# A nanobody on the acidic helix of the exodeoxyribonuclease 7 small subunit

Glu32 of the target stands on a helical face crowded with acid: Glu28, Glu29, Glu39 and Glu43 share it, with Lys36 among them. Nearby lie a second helical stretch, containing Asp8, Glu12 and Ile16, and the chain's start, Met1 to Lys4. The target is the small subunit of exodeoxyribonuclease 7 from Spiroplasma. The binder is a nanobody, which meets it through three loops, CDR1 to CDR3. No binding was measured for this account: structures and outcomes alike are computed predictions.

Residues are numbered sequentially along each chain, not by an antibody scheme.

Target sequence: MNKKNFNDLLNEIKNISEKLNDSNTSMEESIELFKKGTELIKEAKDQLTNLEGEVKKVLENNEFINF

Starting nanobody, the first baseline: QVQLVESGGGLVQAGGSLRLSCAASGRTSSILDMGWFRQAQGKEREFVATISVIGSTTYYTNSVKGRFTISRDDATNTVYLQMNSLKPEDTAIYYCAAAVRVSSGYVDDVDEYDYWGQGTQVTVSS

Predicted complex (target, then binder):
Amino acid sequence: MNKKNFNDLLNEIKNISEKLNDSNTSMEESIELFKKGTELIKEAKDQLTNLEGEVKKVLENNEFINF
Amino acid sequence: QVQLVESGGGLVQAGGSLRLSCAASGRTSSILDMGWFRQAQGKEREFVATISVIGSTTYYTNSVKGRFTISRDDATNTVYLQMNSLKPEDTAIYYCAAAVRVSSGYVDDVDEYDYWGQGTQVTVSS
């Protein structure tokens, strides 16, 4: 499966921020971009939470690896 | 709220090329991703390629990598699929799709896409 990774999402959030600062961006477009941005931030936070859980699993496995 | 119109399909000999176009109109500022799916007779609709409208990142199914190229013209809200080295197994109805919401981030999932075109037939003869 092809999934947007964390860096892909950060790049999209960055580009939305740049477009929101563009003086040519209309009010209607700005509202839609802001909504998109909040949705992308939520997905990026969810991915970060999953990564934290994966790190915890690795650390727990390393705790069982002793001499 | 978003309309998608495909064009560029047709009949081509194996080894040939076609360029598909998908023009988006309506509330195009809401679009996050635009892509292509295809459906061969008797088969399920399958992912071909998608482009992140905002990020410009491209995604391809393995069977088309190196042969197909997706691109976008920001000024016209049009996405293109350049199809080279066509094979008979590429024969299908090609559908343009647009996603306006982030749900799971899986760009190859049909359920990620909220709007669809009517499809354009591509036929590759041996």
């Amino acid at each position: 499966m092809n999934k947007k990774n964390f860096n892909d999402l950060l790049n999209e959030i960055k580009n939305i921020s740049e477009k929101l600062n563009d003086s040519n961006t209309s009010m209607e477009e700005s509202i839609e971009l802001f909504k998109k941005g909040t949705e992308l931030i939520k997905e990026a936070k969810d991915q970060l939470t999953n990564l934290e859980g994966e790190v915890k699993k690795v650390l727990e496995n390393n705790e069982f690896i002793n001499f | 709220q978003v309309q998608l119109v495909e064009s560029g399909g047709g009949l081509v000999q194996a080894g040939g090329s076609l360029r598909l176009s998908c023009a988006a109109s309506g509330r195009t500022s809401s679009i996050l991703d635009m892509g292509w799916f295809r459906q061969a007779q008797g088969k399920e609709r399958e992912f071909v390629a998608t482009i992140s409208v905002i990020g410009s990142t491209t995604y391809y199914t393995n069977s088309v990598k190196g042969r197909f190229t997706i691109s976008r013209d920001d000024a016209t809200n049009t996405v293109y699929l350049q199809m080279n080295s066509l094979k008979p197994e590429d024969t299908a109805i090609y559908y343009c799709a647009a996603a306006v919401r982030v749900s799971s981030g899986y760009v190859d999932d049909v359920d990620e896409y909220d709007y669809w075109g009517q499809g354009t037939q591509v036929t590759v003869s041996s």

## Gly55 to Tyr, Gly105 to Trp and Tyr106 to Gln

This trial joined one CDR2 mutation, Gly55 to Tyr, to two in CDR3, Gly105 to Trp and Tyr106 to Gln. The predicted effect was negative, and the baseline stood. Gly55 had made a backbone hydrogen bond to target Asn11, Gly105 had paired backbone to backbone with Lys4, and Tyr106 had lain against Met1 and Lys3. The new contacts could not be modelled reliably. Bulky side chains at two glycine positions may have crowded the interface.

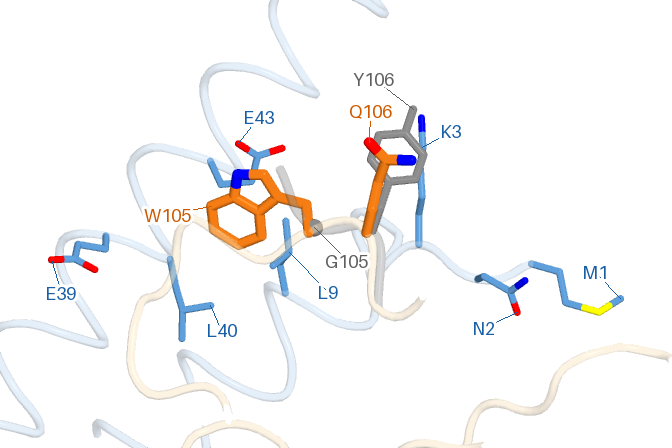
Gly105 to Trp and Tyr106 to Gln, with the old side chains in gray, the new ones in orange and target residues, including Met1, Lys3 and Glu39, in blue. Only one of the repeated predictions is pictured each time, with dashes for its possible hydrogen bonds; some don't hold up in repeat predictions, and the text doesn't count them.

## Asp33 to Gln, Tyr59 to Glu and Tyr106 to Asp

Here Asp33 in CDR1 became Gln, Tyr59 in CDR2 became Glu and Tyr106 became Asp. The predicted effect was strongly negative, so none was kept. In the baseline, Asp33 formed a salt bridge with target Lys4, despite sitting near Glu12, and Tyr59 hydrogen-bonded to Asp8. No dependable new arrangement emerged. One plausible cause is repulsion between Glu59 and the target's Asp8.

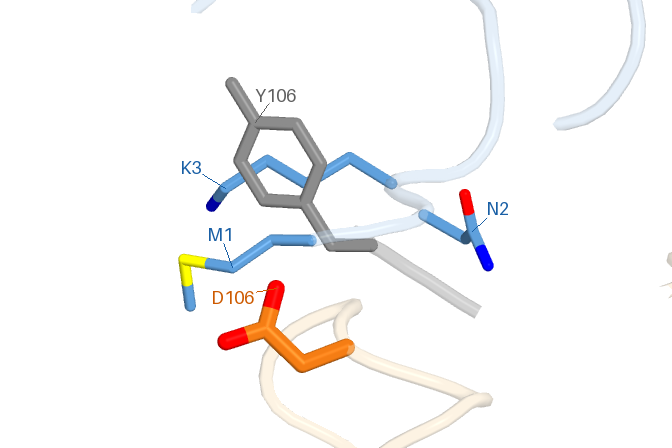
Tyr106 to Asp, shown with target residues Met1, Asn2 and Lys3.

## Thr57 to Ser, Arg101 to Gly and Tyr106 to Asp

Tyr106 to Asp returned, now with Thr57 to Ser in CDR2 and Arg101 to Gly in CDR3. The predicted effect was neutral, and the baseline was retained. Ser57 hydrogen-bonded to target Asn5 and Asp8, where Thr57 had only grazed Asp8. Gly101 gained a backbone hydrogen bond to Lys36, and Asp106 exchanged contact with Met1 for a salt bridge with Lys3. The binder also shifted: Arg27 moved from Glu32 to Glu29, while Ile54 left Glu12. Gains and losses may simply have offset one another.

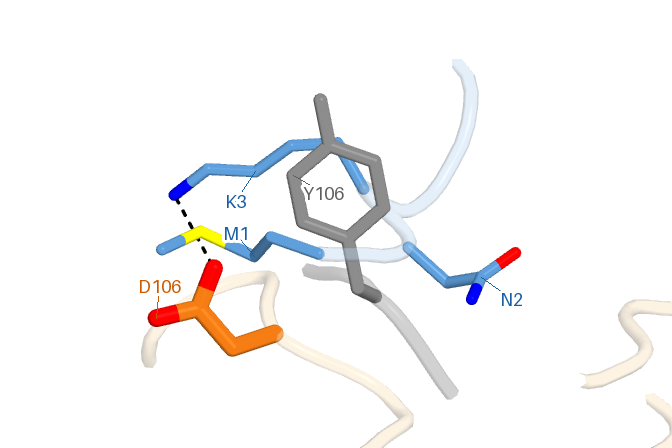
Tyr106 to Asp in this combination, beside target residues Met1, Asn2 and Lys3.

## Ser52 to Tyr and Tyr106 to Glu

Ser52 in CDR2 was changed to Tyr, and Tyr106 to Glu. The predicted effect was negative; both mutations were dropped. Ser52 had hydrogen-bonded to target Glu12, and Tyr106 had covered Met1 and Lys3. The replacement contacts remained unresolved. Tyr is far larger than Ser, which may have disturbed the fit near Glu12.

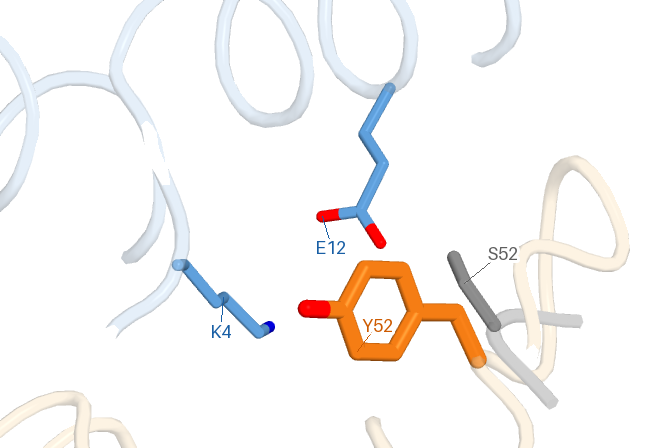
Ser52 to Tyr, with target residues Lys4 and Glu12.

## Val102 to Arg, Gly105 to Asp and Asp108 to Asn

Three CDR3 mutations were combined: Val102 to Arg, Gly105 to Asp and Asp108 to Asn. Again the predicted effect was negative, leaving the baseline unchanged. Val102 had rested on target Glu39, Leu40 and Glu43; Asp108 had touched Met1 and Asn2, its side chain hydrogen-bonding to the backbone of Asn2. The altered loop had no trustworthy modelled position. Arg102 might have paired with the acids, but it probably gave up greasy contact with Leu40.

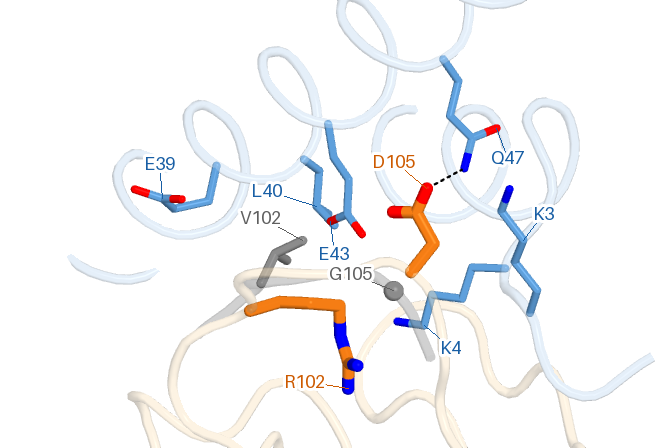
Val102 to Arg and Gly105 to Asp, near target residues Lys4, Glu39, Leu40 and Glu43.

## Ile54 to Asn and Asp108 to Thr

CDR2 received Ile54 to Asn, and CDR3 Asp108 to Thr. A negative effect was predicted, and neither was carried forward. Ile54 had nestled against target Glu12, Asn15 and Ile16, with a backbone hydrogen bond to Asn15. How the variant would sit was unclear. Polar Asn likely suits the neighborhood of Ile16 less well than Ile does.

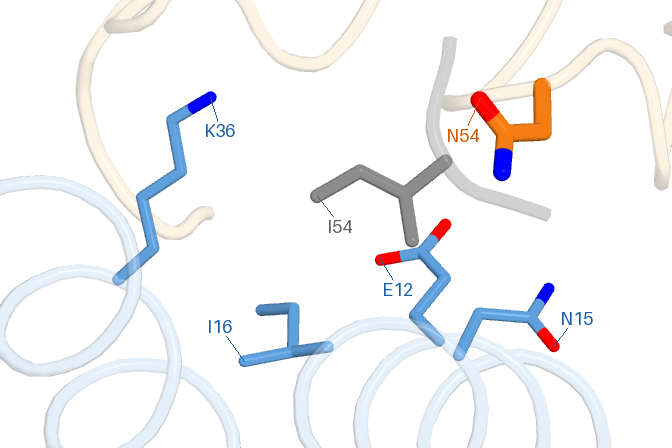
Ile54 to Asn, with the variant laid onto the earlier design's pose, beside target residues Glu12, Asn15 and Ile16.

## Ser29 to Leu and Gly55 to Thr

Ser29 in CDR1 became Leu, and Gly55 became Thr. The predicted effect was positive, and both mutations entered the baseline. Leu29 kept its backbone hydrogen bond to target Lys36 and reached Glu32 as well as Glu29. Thr55 lost Gly55's backbone hydrogen bond to Asn11 but lay against Asn11 and Glu12. There were costs: Arg27 came near like-charged Lys35, and Val102 lost Leu40. The added side-chain surface may have helped, though the two mutations cannot be separated.

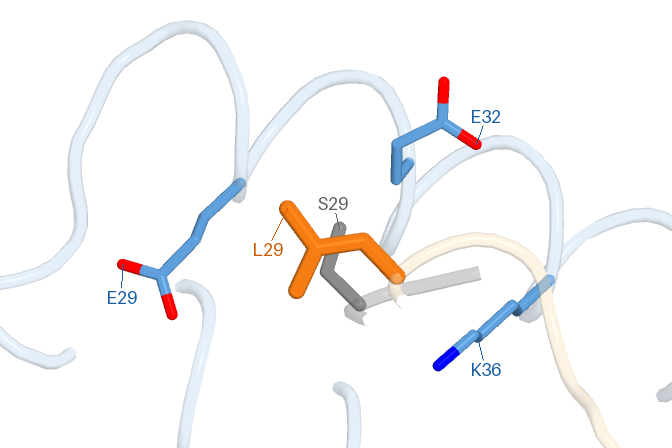
Ser29 to Leu, shown with target residues Glu29, Glu32 and Lys36.

## Val107 to Leu and Asp108 to Tyr

Two neighboring CDR3 residues changed, Val107 to Leu and Asp108 to Tyr. The predicted effect was strongly negative, and the baseline held. Val107 had paired backbone to backbone with target Asn2 while touching Asn2 and Lys4; Asp108 had contacted Met1 and bonded to the backbone of Asn2. With no reliable new pose, the contacts do not explain the size of the loss.

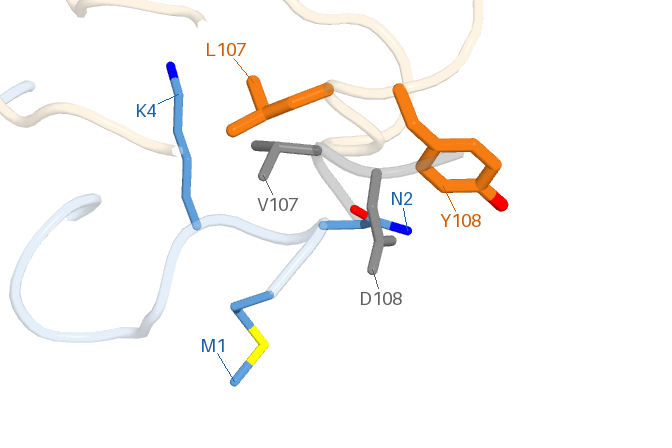
Val107 to Leu and Asp108 to Tyr, with target residues Met1, Asn2 and Lys4.

## Thr55 to Ser, Ser103 to Arg and Tyr106 to Asp

This trial combined Thr55 to Ser, Ser103 to Arg and Tyr106 to Asp. The predicted effect was positive, so all three joined the baseline. Ser55 retained Glu12 but lost Asn11, and Arg103 found no lasting target contact. Asp106 replaced Tyr106's contacts with Met1 and Lys3 by a salt bridge to Lys3. Elsewhere, Arg27 moved from Glu32 to Glu28, away from Lys35, and Thr28 met Glu29 and Glu32. Better charge pairing may have contributed, but no single mutation can claim the gain.

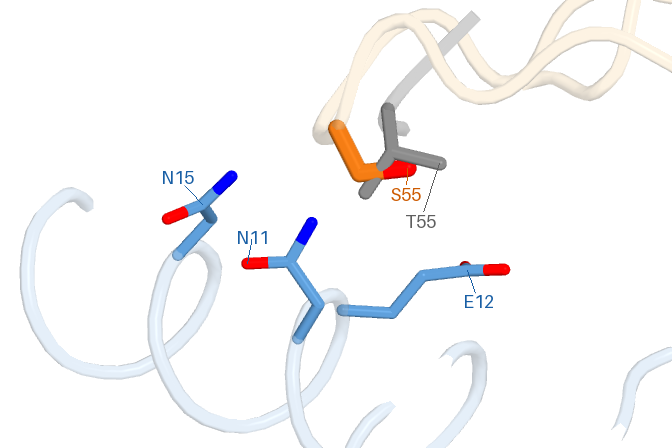
Thr55 to Ser, near target residues Asn11, Glu12 and Asn15.

## Leu32 to Ile, Ser55 to Tyr and Ser104 to Gly

Each loop took one mutation: Leu32 to Ile, Ser55 to Tyr and Ser104 to Gly. The predicted effect was negative, and all were set aside. Locally, contacts grew: Ile32 lay on target Lys36, Tyr55 reached Asn11 besides Glu12, and Gly104 added a backbone hydrogen bond to Glu43. But Arg27 lost its salt bridge with Glu28, and Thr28 left Glu29 and Glu32. Losing that charge pair may have outweighed the local gains.

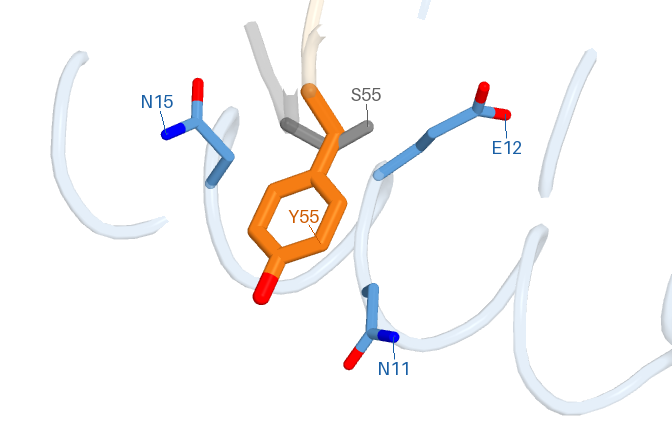
Ser55 to Tyr, shown with target residues Asn11, Glu12 and Asn15.

## Ser52 to Arg, Ser56 to Gly and Val107 to Ala

Ser52 to Arg and Ser56 to Gly in CDR2 accompanied Val107 to Ala in CDR3. A strongly negative effect was predicted, and the baseline remained. Ser52 was by now only lightly in touch with target Glu12, and Ser56 had no steady contact, whereas Val107 still engaged Asn2 and Lys4. The resulting pose was uncertain. Ala's smaller side chain probably offered those residues less surface.

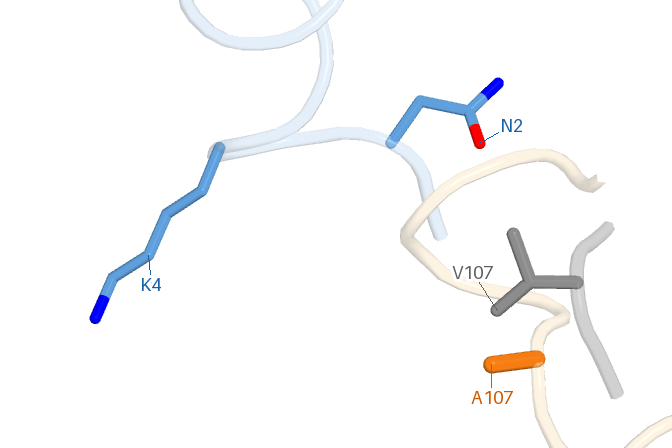
Val107 to Ala, with target residues Asn2 and Lys4.

## Val107 to Leu and Asp108 to Tyr on the later baseline

The pair Val107 to Leu and Asp108 to Tyr was tried again, now alongside Leu29, Ser55, Arg103 and Asp106. The predicted effect was negative, and neither mutation was adopted. Leu107 still touched target Asn2 and Lys4, and Tyr108 still touched Asn2, but both residues' hydrogen bonds to Asn2 disappeared. Arg27 also returned from Glu28 to Glu32. The missing hydrogen bonds offer a likely, if partial, explanation.

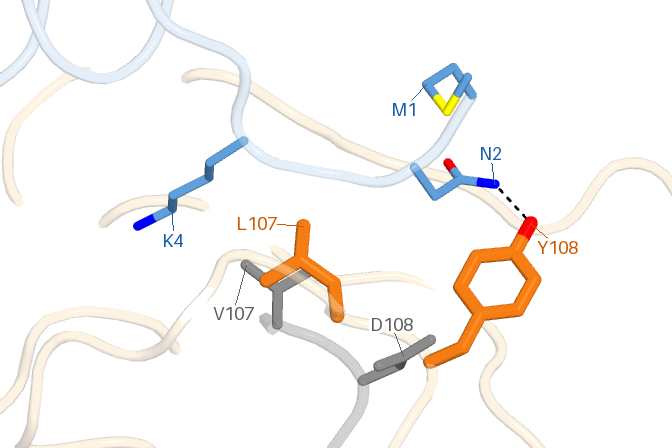
Val107 to Leu and Asp108 to Tyr on the later baseline, near target residues Met1, Asn2 and Lys4.

## Arg27 to Pro, Ser52 to Ala and Thr57 to Gly

Arg27 in CDR1 became Pro, while CDR2 received Ser52 to Ala and Thr57 to Gly. The predicted effect was strongly negative; nothing was retained. Arg27 had held a salt bridge with target Glu28, while Ser52 and Thr57 had only light contact with Glu12 and Asp8. The new interface was not reliably modelled. Pro carries no charge to answer Glu28, a probable part of the loss.

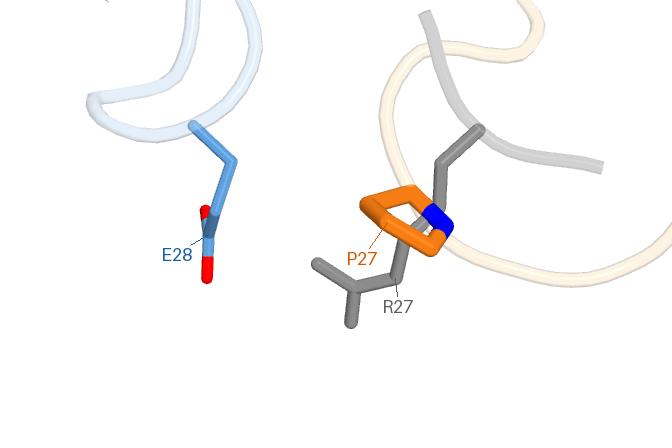
Arg27 to Pro, beside target residue Glu28.

## Tyr59 to Gly and Asp106 to Asn

Tyr59 was cut back to Gly, and Asp106 became Asn. Once more the predicted effect was strongly negative, and the baseline persisted. Tyr59 had covered target Lys4 and Asp8 and hydrogen-bonded to Asp8; Asp106 had formed the salt bridge with Lys3. No dependable replacement contacts were seen. Gly has no side chain to fill Tyr59's place, and Asn lacks the charge to pair with Lys3.

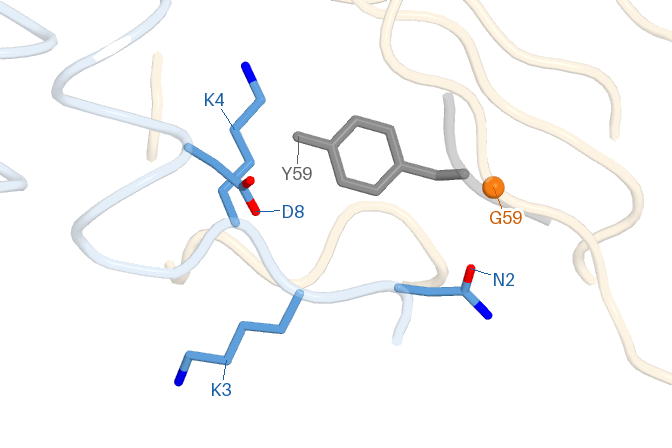
Tyr59 to Gly, shown with target residues Asn2, Lys3, Lys4 and Asp8.

## Ser104 to Arg, Asp106 to Tyr and Val107 to Ile

Three CDR3 mutations came together: Ser104 to Arg, Asp106 to Tyr and Val107 to Ile. The predicted effect was positive, and the baseline took up all three. Arg104 preserved the backbone hydrogen bond to target Lys3. Tyr106 gave up the salt bridge but spread over Met1, Asn2 and Lys3, while Ile107 kept its backbone pairing with Asn2 and its contact with Lys4. Ser52 regained a hydrogen bond to Glu12; Asp33 lost a salt bridge with Lys36. Tyr's broad aromatic surface may suit Met1, though the gain belongs to the combination.

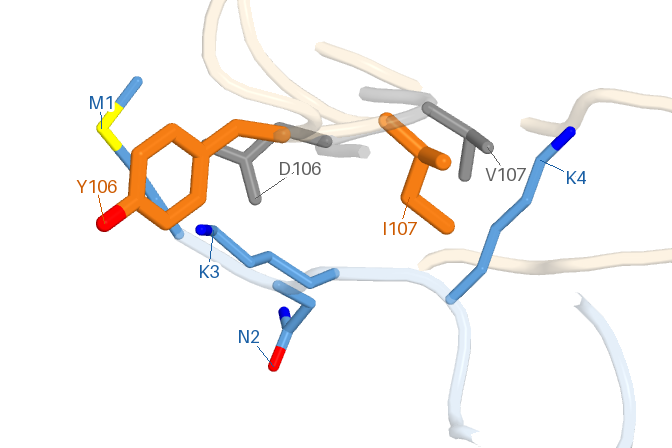
Asp106 to Tyr and Val107 to Ile, with target residues Met1, Asn2, Lys3 and Lys4.

## Arg27 to Pro, Tyr59 to Phe and Val102 to Phe

Arg27 to Pro reappeared with Tyr59 to Phe and Val102 to Phe. The predicted effect was negative, and the baseline was kept. Pro27 had no steady contact in place of the salt bridge with target Glu28. Phe59 still lay on Lys4 and Asp8 but lost the hydrogen bond to Asp8. Phe102 added Leu9 to its contacts with Lys36, Glu39 and Leu40, yet lost a backbone hydrogen bond to Glu39. The lost polar contacts probably outweighed the extra aromatic surface.

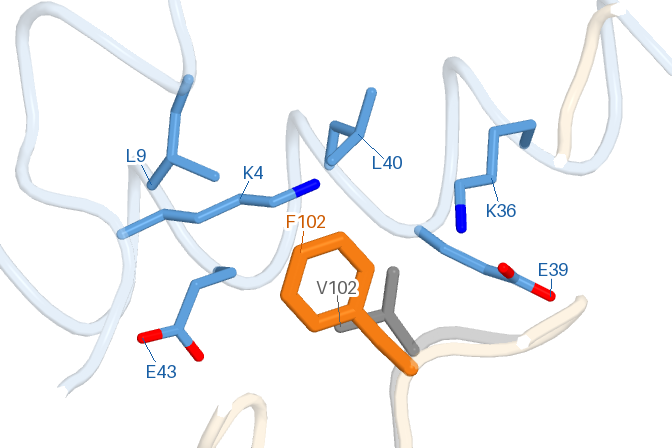
Val102 to Phe, near target residues Leu9, Lys36, Glu39 and Leu40.

## Ser30 to Val, Arg101 to Asp and Gly105 to Asp

Ser30 in CDR1 became Val, and CDR3 took Arg101 to Asp and Gly105 to Asp. The predicted effect was strongly negative, and the baseline was unchanged. Val30 lost Ser30's hydrogen bond to target Glu29, Asp101 lost Arg101's salt bridge with Glu39, and Asp105 came close to like-charged Glu43. Added negative charge probably fits this acidic face poorly.

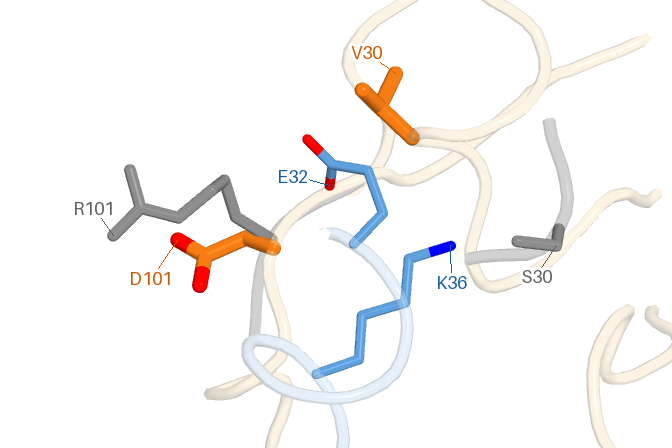
Ser30 to Val and Arg101 to Asp, with the old binder laid onto the new pose, beside target residues Glu32 and Lys36.

## The final design

The best design overall was the baseline set by Ser104 to Arg, Asp106 to Tyr and Val107 to Ile. Relative to the start it carried Leu29, Ser55, Arg103, Arg104 and Ile107, with Tyr106 restored. Its predicted effect against the start was strongly positive, although its modelled interface deserves only moderate confidence.

Final nanobody: QVQLVESGGGLVQAGGSLRLSCAASGRTLSILDMGWFRQAQGKEREFVATISVISSTTYYTNSVKGRFTISRDDATNTVYLQMNSLKPEDTAIYYCAAAVRVRRGYIDDVDEYDYWGQGTQVTVSS

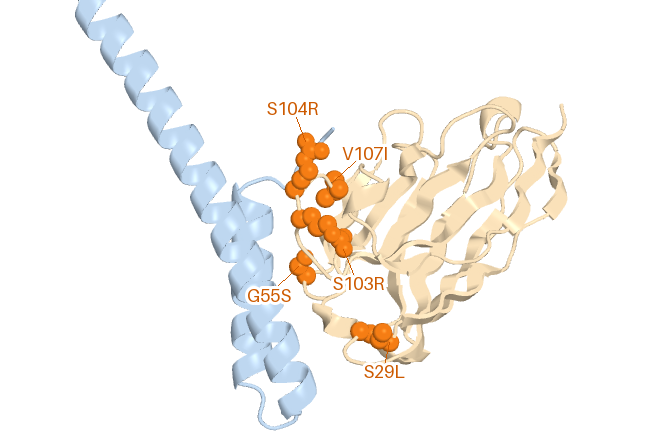
The whole final complex, with the target in pale blue, the binder in pale orange and the side chains that differ from the start as orange spheres.

## What this target wants from a binder

Every trial combined mutations, so these lessons describe what the predictions favor, not proven single effects. Against the target's acidic helix, they favor positive charge at binder positions 27 and 101, where Arg can pair with Glu28 and Glu39. Pro27 and Asp101 appeared only in unfavorable combinations, though Gly101 appeared in a neutral one. Position 30 favors a small polar residue such as Ser near Glu29.

Around Glu12 and Ile16, the predictions favor Ile54 for its greasy contact and small polar residues at 52 and 55; Tyr fared poorly at both of the latter. Tyr59 looks valuable for combining aromatic surface with a hydrogen bond to Asp8, and Asp33 for its charge opposite Lys4.

At the chain's start, position 106 favors Tyr over Met1 and Lys3. Asp there gave mixed results, while Gln, Glu and Asn came only in unfavorable sets. Val or Ile suits 107, and Asp suits 108, beside Asn2. Val102 appears better matched to Leu40 and its neighbors than Arg or Phe, and Gly105 is best left small and uncharged. Leu29 and Arg103 came with favorable combinations but make no clear contact in the final model, so their value remains uncertain.